# Mutating an antibody Fv against arabinose 5-phosphate isomerase KpsF

The surface of arabinose 5-phosphate isomerase KpsF covered by this antibody Fv consisted mostly of loops, with smaller contributions from helices and a strand. It offered aromatic side chains, including a tryptophan, together with acidic residues and a pair of lysines.

Target sequence: MIKSIMNSGVVTIKLEDTIKKALDIMNKKKINGTPVVNDERKLVGMLVKADIYRFLMEEGHYDTCPVDWVMTKKVITAKEDESIMEVAKRIRENDIIAIPIENKENKVIGIVSVEDLISYFIEKYQD

Starting Fv: VH: QVQLVQSGAEVKKPGASVKVSCKASGYTDTDYDMHWVRQAPGQGLEWMGYIFPDTGFAKYNEKFKGKATMTSDTSASTAYMELSSLRSDDTAVYYCARDARPKKTLVYWGQGTTVTVSS VL: DIVMTQSPSTLSASVGDRVTITCKASQSVIIALAWYQQKPGKAPKLLISDAKKLQSGVPSRFSGSGSGTEFTLTISSLQPDDFATYFCQQVLKMTYTFGQGTKLEIK

Here is the predicted structure of the unmutated complex.
């Protein structure tokens, strides 16, 4: 089940946070994407480094701008009880690098990256 | 072209509620926020909040929390703003307006809906 | 909240005049500033985004300048259609505050 391999200590950010704060967090944690949540930990968006860098390349865009300006609002997600293969296919079919994991109450409880899936398959097929 | 058409003028008594509609056409209703802006008689413009119609996520100016409720019906391409417990100082023109992501600049505006609250 | 202060509140001018409207922010909004035109009984119309970017279909006699806390809207040669009320708006932070407006009247 995807819950067994997800990062449960997922760092989240708020839509009012600056892009600078979000980049600092992602660089420190060595992650390329993170969920944007409300005060109830429900998903409102997804922020990835690639989108931040594309945003900052345009004139008039600064790292003091809010996350709300850059985040993806239509987020592809998975439930905690879905199979690892189903989630891997969803990541690949939607050309995304990470997927938030939600519980039955639609709260973000984890995240799974392409790197996490690669590590899982490497370990599974060792020997 | 993008068009925003709002519901007609309303006259209400204090304590009543009103629900203003904003029907969008000429675009997909998935990647933009719909804002609501108030203009009291002879006054300037005041931002009330926005809603992302696809998910229903709404963000409110604190001044209007508990007074205004923003909702959407994506199948009808329509956003709604409801005002509750109306008072005479809620008399105003209410506009819907769509931004041009990523920014909150208001590119397309509805024609406005006049709400009059009088006893 | 970031307070947006426009000056003047009312401006009288003649067709052909060059007019300038100023907008001051209580703290820096970088270039996240929009200008709108509103005629009586009508919805506002976007003229300029990002302090100086002219919207499609807006005549080239309109221009914007400034960054940080001070911004100007300039009309280089006033036309009869330009007599209206003008608003600035900061679009960087909630509550996305408007200026109080500048009414441009015919002299």
């Amino acid at each position: 089940m995807i819950k067994s391999i997800m990062n449960s200590g997922v760092v989240t950010i708020k839509l009012e946070d600056t892009i600078k704060k979000a980049l600092d967090i992602m660089n420190k944690k060595k992650i390329n994407g993170t969920p944007v949540v409300n005060d109830e930990r429900k998903l409102v968006g997804m922020l990835v480094k690639a989108d931040i860098y594309r945003f900052l390349m345009e004139e008039g865009h600064y790292d003091t701008c809010p996350v709300d300006w850059v985040m993806t609002k239509k987020v592809i997600t998975a439930k905690e009880d879905e199979s690892i293969m189903e989630v891997a296919k969803r990541i690949r079919e939607n050309d995304i690098i990470a997927i938030p994991i939600e519980n039955k109450e639609n709260k973000v409880i984890g995240i799974v990256s392409v790197e996490d899936l690669i590590s899982y398959f490497i370990e599974k097929y060792q020997d | 072209q993008v068009q925003l058409v709002q519901s007609g003028a309303e006259v209400k008594k204090p304590g009543a509620s009103v629900k203003v509609s904003c029907k969008a056409s000429g675009y997909t209703d998935t990647d933009y926020d719909m804002h609501w802006v108030r203009q009291a008689p002879g006054q300037g413009l005041e931002w009330m909040g926005y809603i992302f119609p696809d998910t229903g996520f709404a963000k409110y100016n604190e001044k209007f929390k508990g007074k205004a409720t923003m909702t959407s019906d994506t199948s009808a391409s329509t956003a709604y703003m409801e005002l509750s417990s109306l008072r005479s100082d809620d008399t105003a023109v209410y506009y819907c307006a769509r931004d041009a992501r990523p920014k909150k600049t208001l590119v397309y505006w509805g024609q406005g809906t006049t709400v009059t609250v009088s006893s | 909240d970031i307070v947006m202060t426009q000056s003047p509140s009312t401006l009288s001018a003649s067709v052909g005049d060059r007019v300038t409207i100023t907008c001051k922010a209580s703290q820096s909004v970088i270039i996240a500033l929009a200008w709108y035109q509103q005629k009586p009984g009508k919805a506002p119309k976007l003229l300029i985004s990002d302090a100086k970017k002219l919207q499609s279909g807006v005549p080239s006699r309109f221009s914007g300048s400034g960054s940080g806390t001070e911004f100007t809207l300039t009309i280089s040669s006033l036309q009869p259609d330009d007599f209206a009320t003008y608003f600035c708006q900061q679009v960087l932070k909630m509550t996305y505050t408007f200026g109080q407006g500048t009414k441009l009247e015919i002299k």

All statements about binding here rest on computation, with neither structures nor outcomes measured by experiment. Antibody residues are marked HC (heavy chain) or LC (light chain), and unmarked residues belong to the target. Numbering is sequential along each chain. Each variant was compared with the parent sequence, meaning the best design up to that point.

## HC D54I

Replacing HC Asp54 with isoleucine gave a predicted loss of binding. This CDR-H2 aspartate had rested against target Lys74 and formed a salt bridge with it. The variant could not be placed reliably, but a branched hydrocarbon is plausibly a poor neighbor for the charged tip of a lysine.

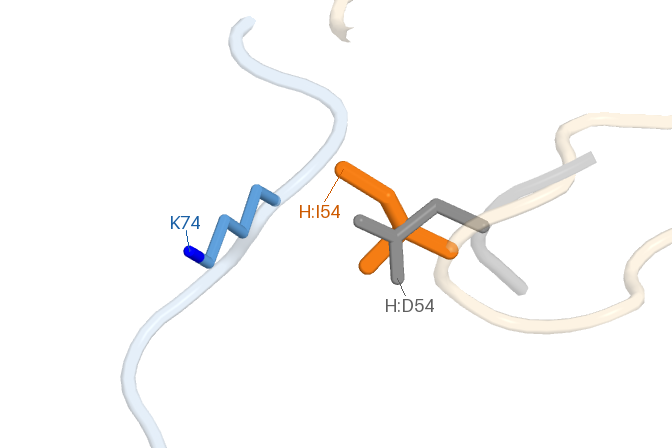
HC D54I near target Lys74, with the old side chain in gray, the new one in orange and the target residue in blue. In every panel, a dashed line is a polar contact in that particular model; only those that persist from model to model count as bonds in the text.

## HC P102I

Computed binding went down sharply with HC P102I. In the parent, this CDR-H3 proline lay against the rings of target Phe55 and Trp69. No dependable binding geometry emerged for the variant. Isoleucine is also nonpolar, so the compact shape or restrained backbone of proline probably mattered.

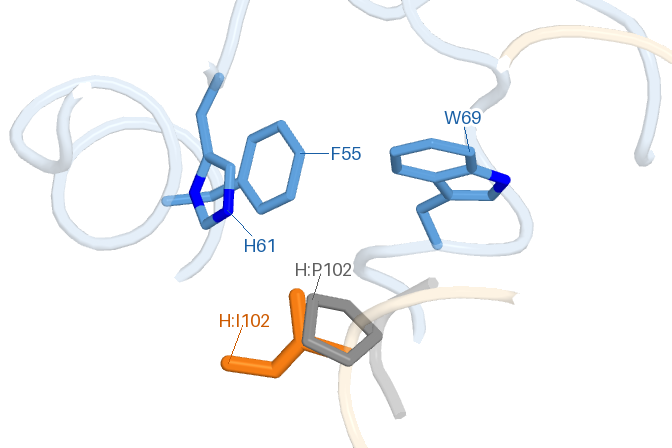
HC P102I with target Phe55, His61 and Trp69.

## HC K104G

The HC K104G variant came out far behind in the prediction. HC Lys104 had formed a salt bridge with target Asp68 while lying near the like charge of Lys73. The new contacts were uncertain, but glycine offers no replacement side chain and may have made CDR-H3 too flexible.

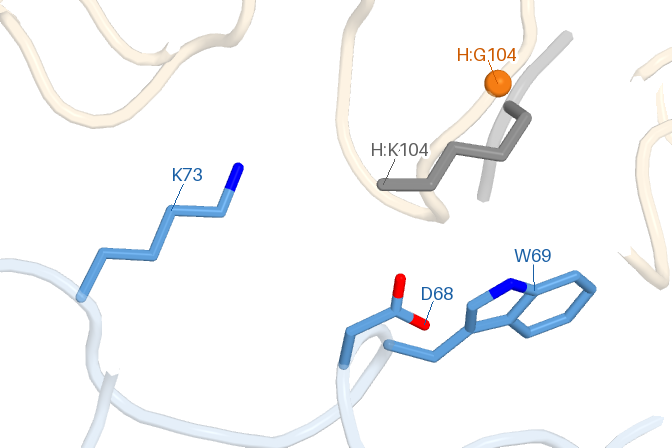
HC K104G with target Asp68, Trp69 and Lys73.

## HC R101D

HC R101D was predicted to destabilize the complex greatly. The CDR-H3 arginine had hydrogen-bonded to the backbone of target Met71 and leaned on Lys73 despite their shared positive charge. Aspartate might seem a better match for that lysine, yet the variant had no trustworthy placement. The reach and hydrogen-bond donors of arginine may have outweighed the repulsion.

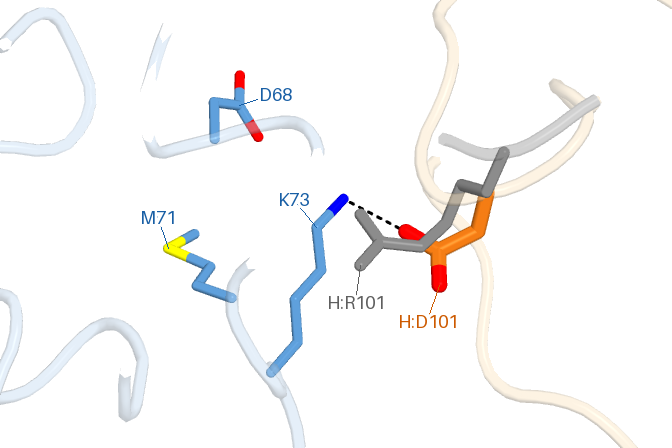
HC R101D with target Asp68, Met71 and Lys73.

## HC K104P

Proline in place of HC Lys104 produced a predicted gain, and this variant became the parent sequence. The salt bridge to target Asp68 disappeared, as did the like-charge approach to Lys73, and the new ring settled against Trp69. Glycine had removed the same charge and fared badly, so the benefit probably came from nonpolar contact, a stiffer loop or both.

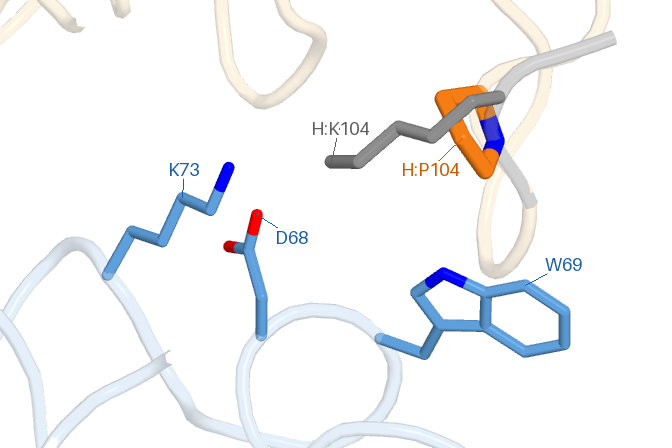
HC K104P with target Asp68, Trp69 and Lys73.

## HC Y50P

Predicted affinity was much lower with HC Y50P. The tyrosine, in CDR-H2, had made a hydrogen bond to target Asp68. The variant's position on the target was unresolved, but proline cannot supply that bond and may also have distorted the local backbone.

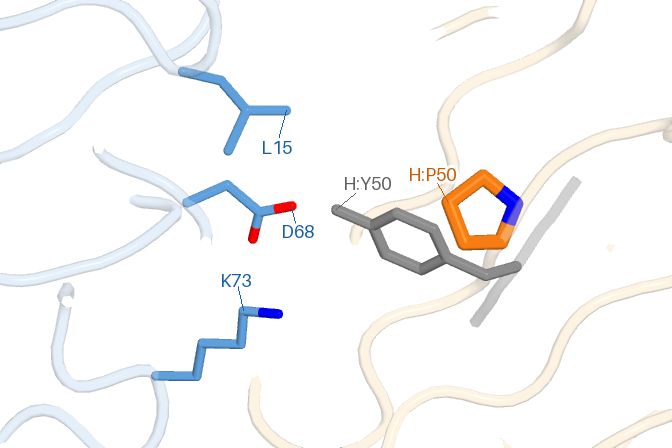
HC Y50P with target Leu15, Asp68 and Lys73.

## HC F52W

Enlarging HC Phe52 to tryptophan caused a large predicted loss. The phenyl ring had lain against target Lys73 and Lys74, whose long hydrocarbon stems suit a flat nonpolar partner. The larger indole may not have fitted, although no reliable model of the complex was available to show a clash.

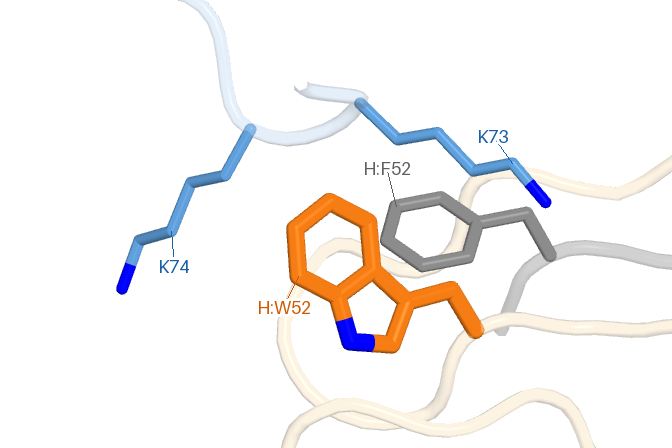
HC F52W with target Lys73 and Lys74.

## LC A32F

With LC A32F, computed binding went up sharply, and the mutation joined HC K104P in the parent sequence. The CDR-L1 alanine had reached only target Trp69, whereas phenylalanine met Tyr62, Cys65 and Trp69. LC Ile31 lost its contact with Gly60. The ring probably covered nonpolar surface that a methyl group had left exposed.

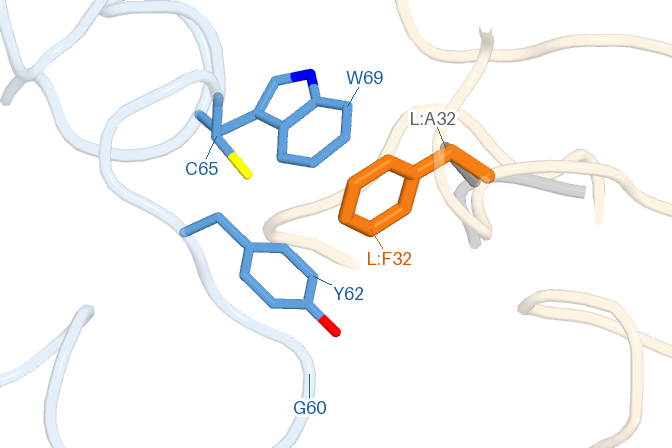
LC A32F with target Gly60, Tyr62, Cys65 and Trp69.

## HC F57M

HC F57M left predicted affinity about the same and was not retained. Phenylalanine had touched target Leu15 and Val44, while methionine kept only the Val44 contact. This hydrophobic patch appeared to accept a flexible nonpolar chain about as readily as a ring.

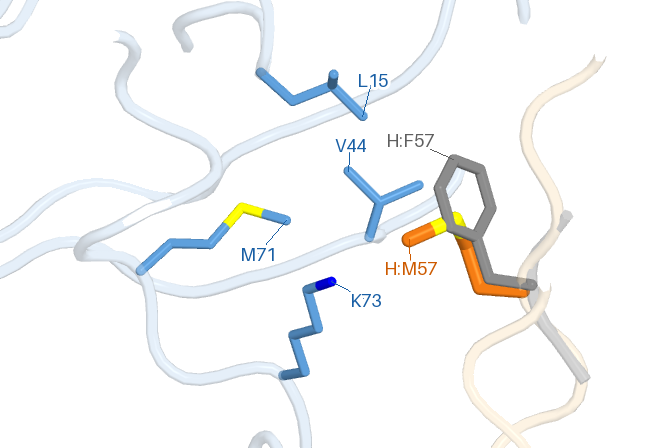
HC F57M with target Leu15, Val44, Met71 and Lys73.

## HC D54E

Lengthening HC Asp54 to glutamate made little difference to computed binding, so the parent kept aspartate. Glutamate preserved the salt bridge with target Lys74 but no longer lay closely against that residue. Two flexible side chains could presumably pair their charges despite the extra methylene group.

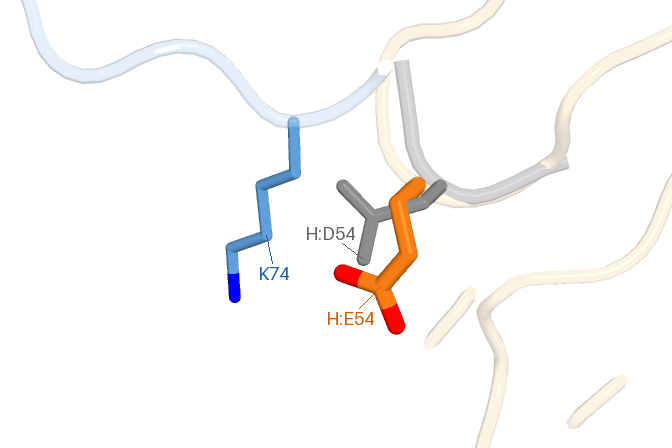
HC D54E with target Lys74.

## HC Y50R

The HC Y50R variant came out roughly level in the prediction and was set aside. Arginine replaced the hydrogen bond to target Asp68 with a salt bridge, but brought positive charge near Lys73. Elsewhere, HC Lys103 gained a hydrogen bond to His61, LC Ile31 regained Gly60, and HC Asp33 was no longer close to the like charge of Asp68. These changes and the new repulsion may have offset each other.

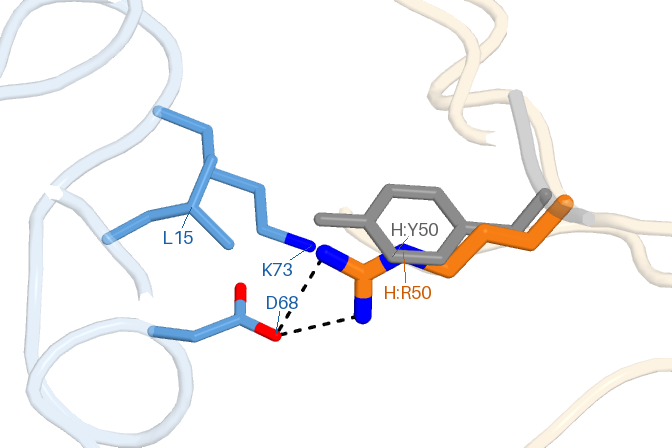
HC Y50R with target Leu15, Asp68 and Lys73.

## HC P102L

A large predicted loss followed HC P102L. The proline that had rested on target Phe55 and Trp69 was gone, and the variant could not be positioned with confidence. Leucine and isoleucine thus behaved alike, supporting the inference that hydrophobicity alone was insufficient here.

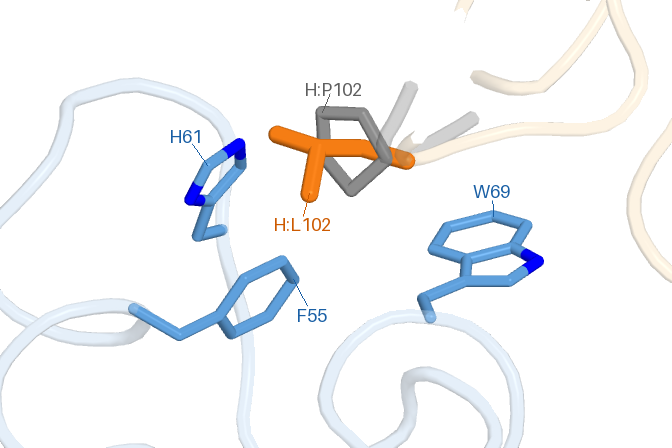
HC P102L with target Phe55, His61 and Trp69.

## LC Y96R

Computed binding was essentially unchanged by LC Y96R, which was not carried forward. Both side chains at this CDR-L3 position only grazed target Asp68 and Trp69, which may explain the tolerance. LC Ile31 gained contact with Gly60, LC Met94 reached Leu15 and Glu16, and HC Asp33 no longer sat near Asp68, all without a net predicted benefit.

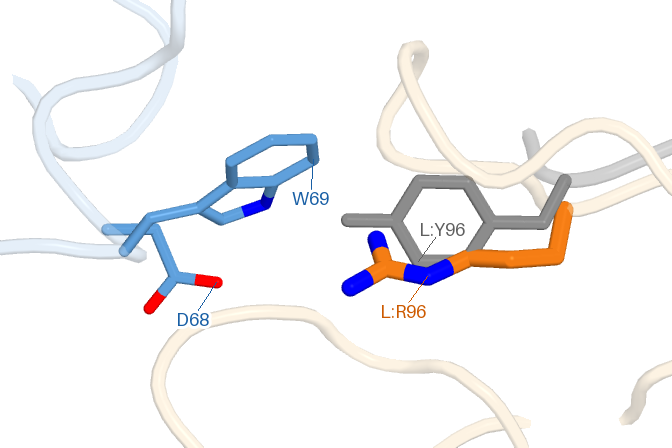
LC Y96R with target Asp68 and Trp69.

## LC V91F

LC V91F was predicted to stabilize the complex and entered the parent sequence. Valine had scarcely reached target Trp69, whereas phenylalanine rested against it, probably filling space beside the indole. The surroundings also adjusted: LC Leu92 lost contact with Trp69, LC Met94 met Leu15, and HC Lys103 gained both a hydrogen bond and close contact with His61. Those shifts may have contributed to the outcome.

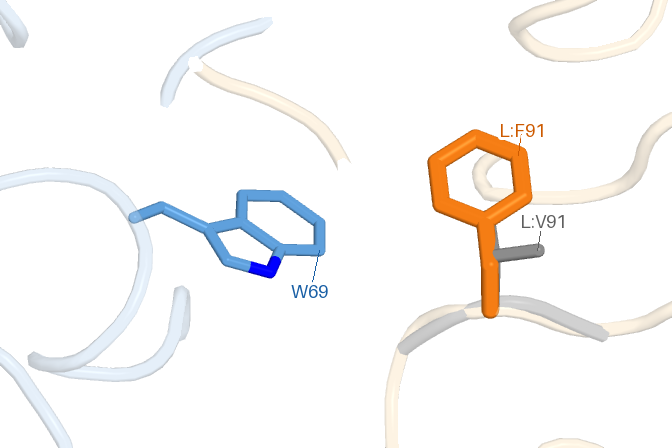
LC V91F with target Trp69.

## HC D54Q

Predicted affinity held about steady with HC D54Q, and the parent stayed as it was. Glutamine remained against target Lys74 without a salt bridge. The hydrogen bonds from HC Thr30 to Lys74 and from HC Arg101 to the Met71 backbone were also lost, and the contacts do not explain why this cost so little. Taken with glutamate and isoleucine, the result suggested that polarity mattered more than charge at this position.

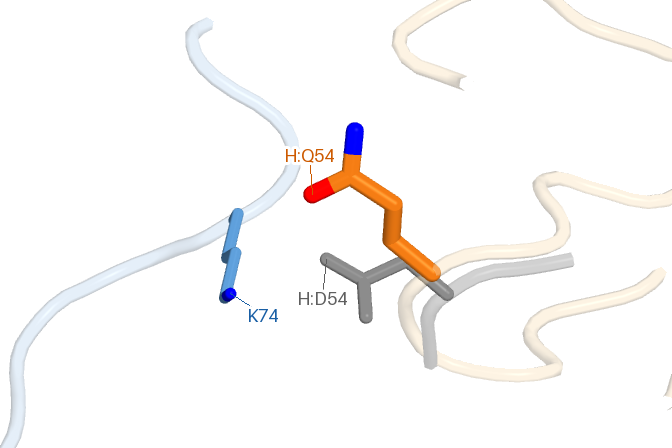
HC D54Q with target Lys74.

## HC K104P, LC A32F and LC V91F together

The best design overall carried these three mutations. It came out far ahead of the starting Fv in the prediction, and its interface was modeled with confidence.

Final Fv: VH: QVQLVQSGAEVKKPGASVKVSCKASGYTDTDYDMHWVRQAPGQGLEWMGYIFPDTGFAKYNEKFKGKATMTSDTSASTAYMELSSLRSDDTAVYYCARDARPKPTLVYWGQGTTVTVSS VL: DIVMTQSPSTLSASVGDRVTITCKASQSVIIFLAWYQQKPGKAPKLLISDAKKLQSGVPSRFSGSGSGTEFTLTISSLQPDDFATYFCQQFLKMTYTFGQGTKLEIK

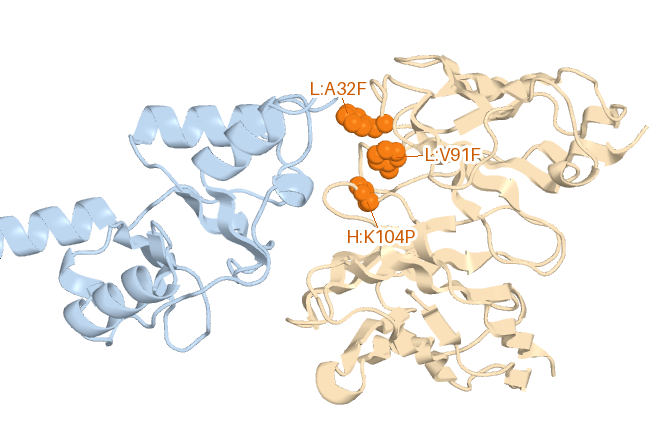
The whole final complex, with the target in pale blue, the Fv in pale orange and the side chains that differ from the start as orange spheres.

## What this target wants from a binder

The predictions favor rings gathered around target Trp69: prolines at HC 102 and HC 104, and phenylalanines at LC 32 and LC 91. Of these, HC Pro102 also covers Phe55, and LC Phe32 extends to Tyr62 and Cys65.

On the charged surface, they favor arginine at HC 101, reaching the Met71 backbone, and phenylalanine at HC 52, against Lys73 and Lys74. HC 50 appears to need a hydrogen-bond donor for Asp68, either tyrosine or arginine, while HC 54 accepts aspartate, glutamate or glutamine beside Lys74. Phenylalanine or methionine serves at HC 57 near Val44, and the marginal LC 96 tolerates tyrosine or arginine.

The predictions disfavor leucine or isoleucine at HC 102, glycine at HC 104, aspartate at HC 101, proline at HC 50, tryptophan at HC 52 and, less severely, isoleucine at HC 54. Overall, they favor enlarging the small light-chain side chains that face Trp69 while preserving the shapes that already fit in the heavy chain.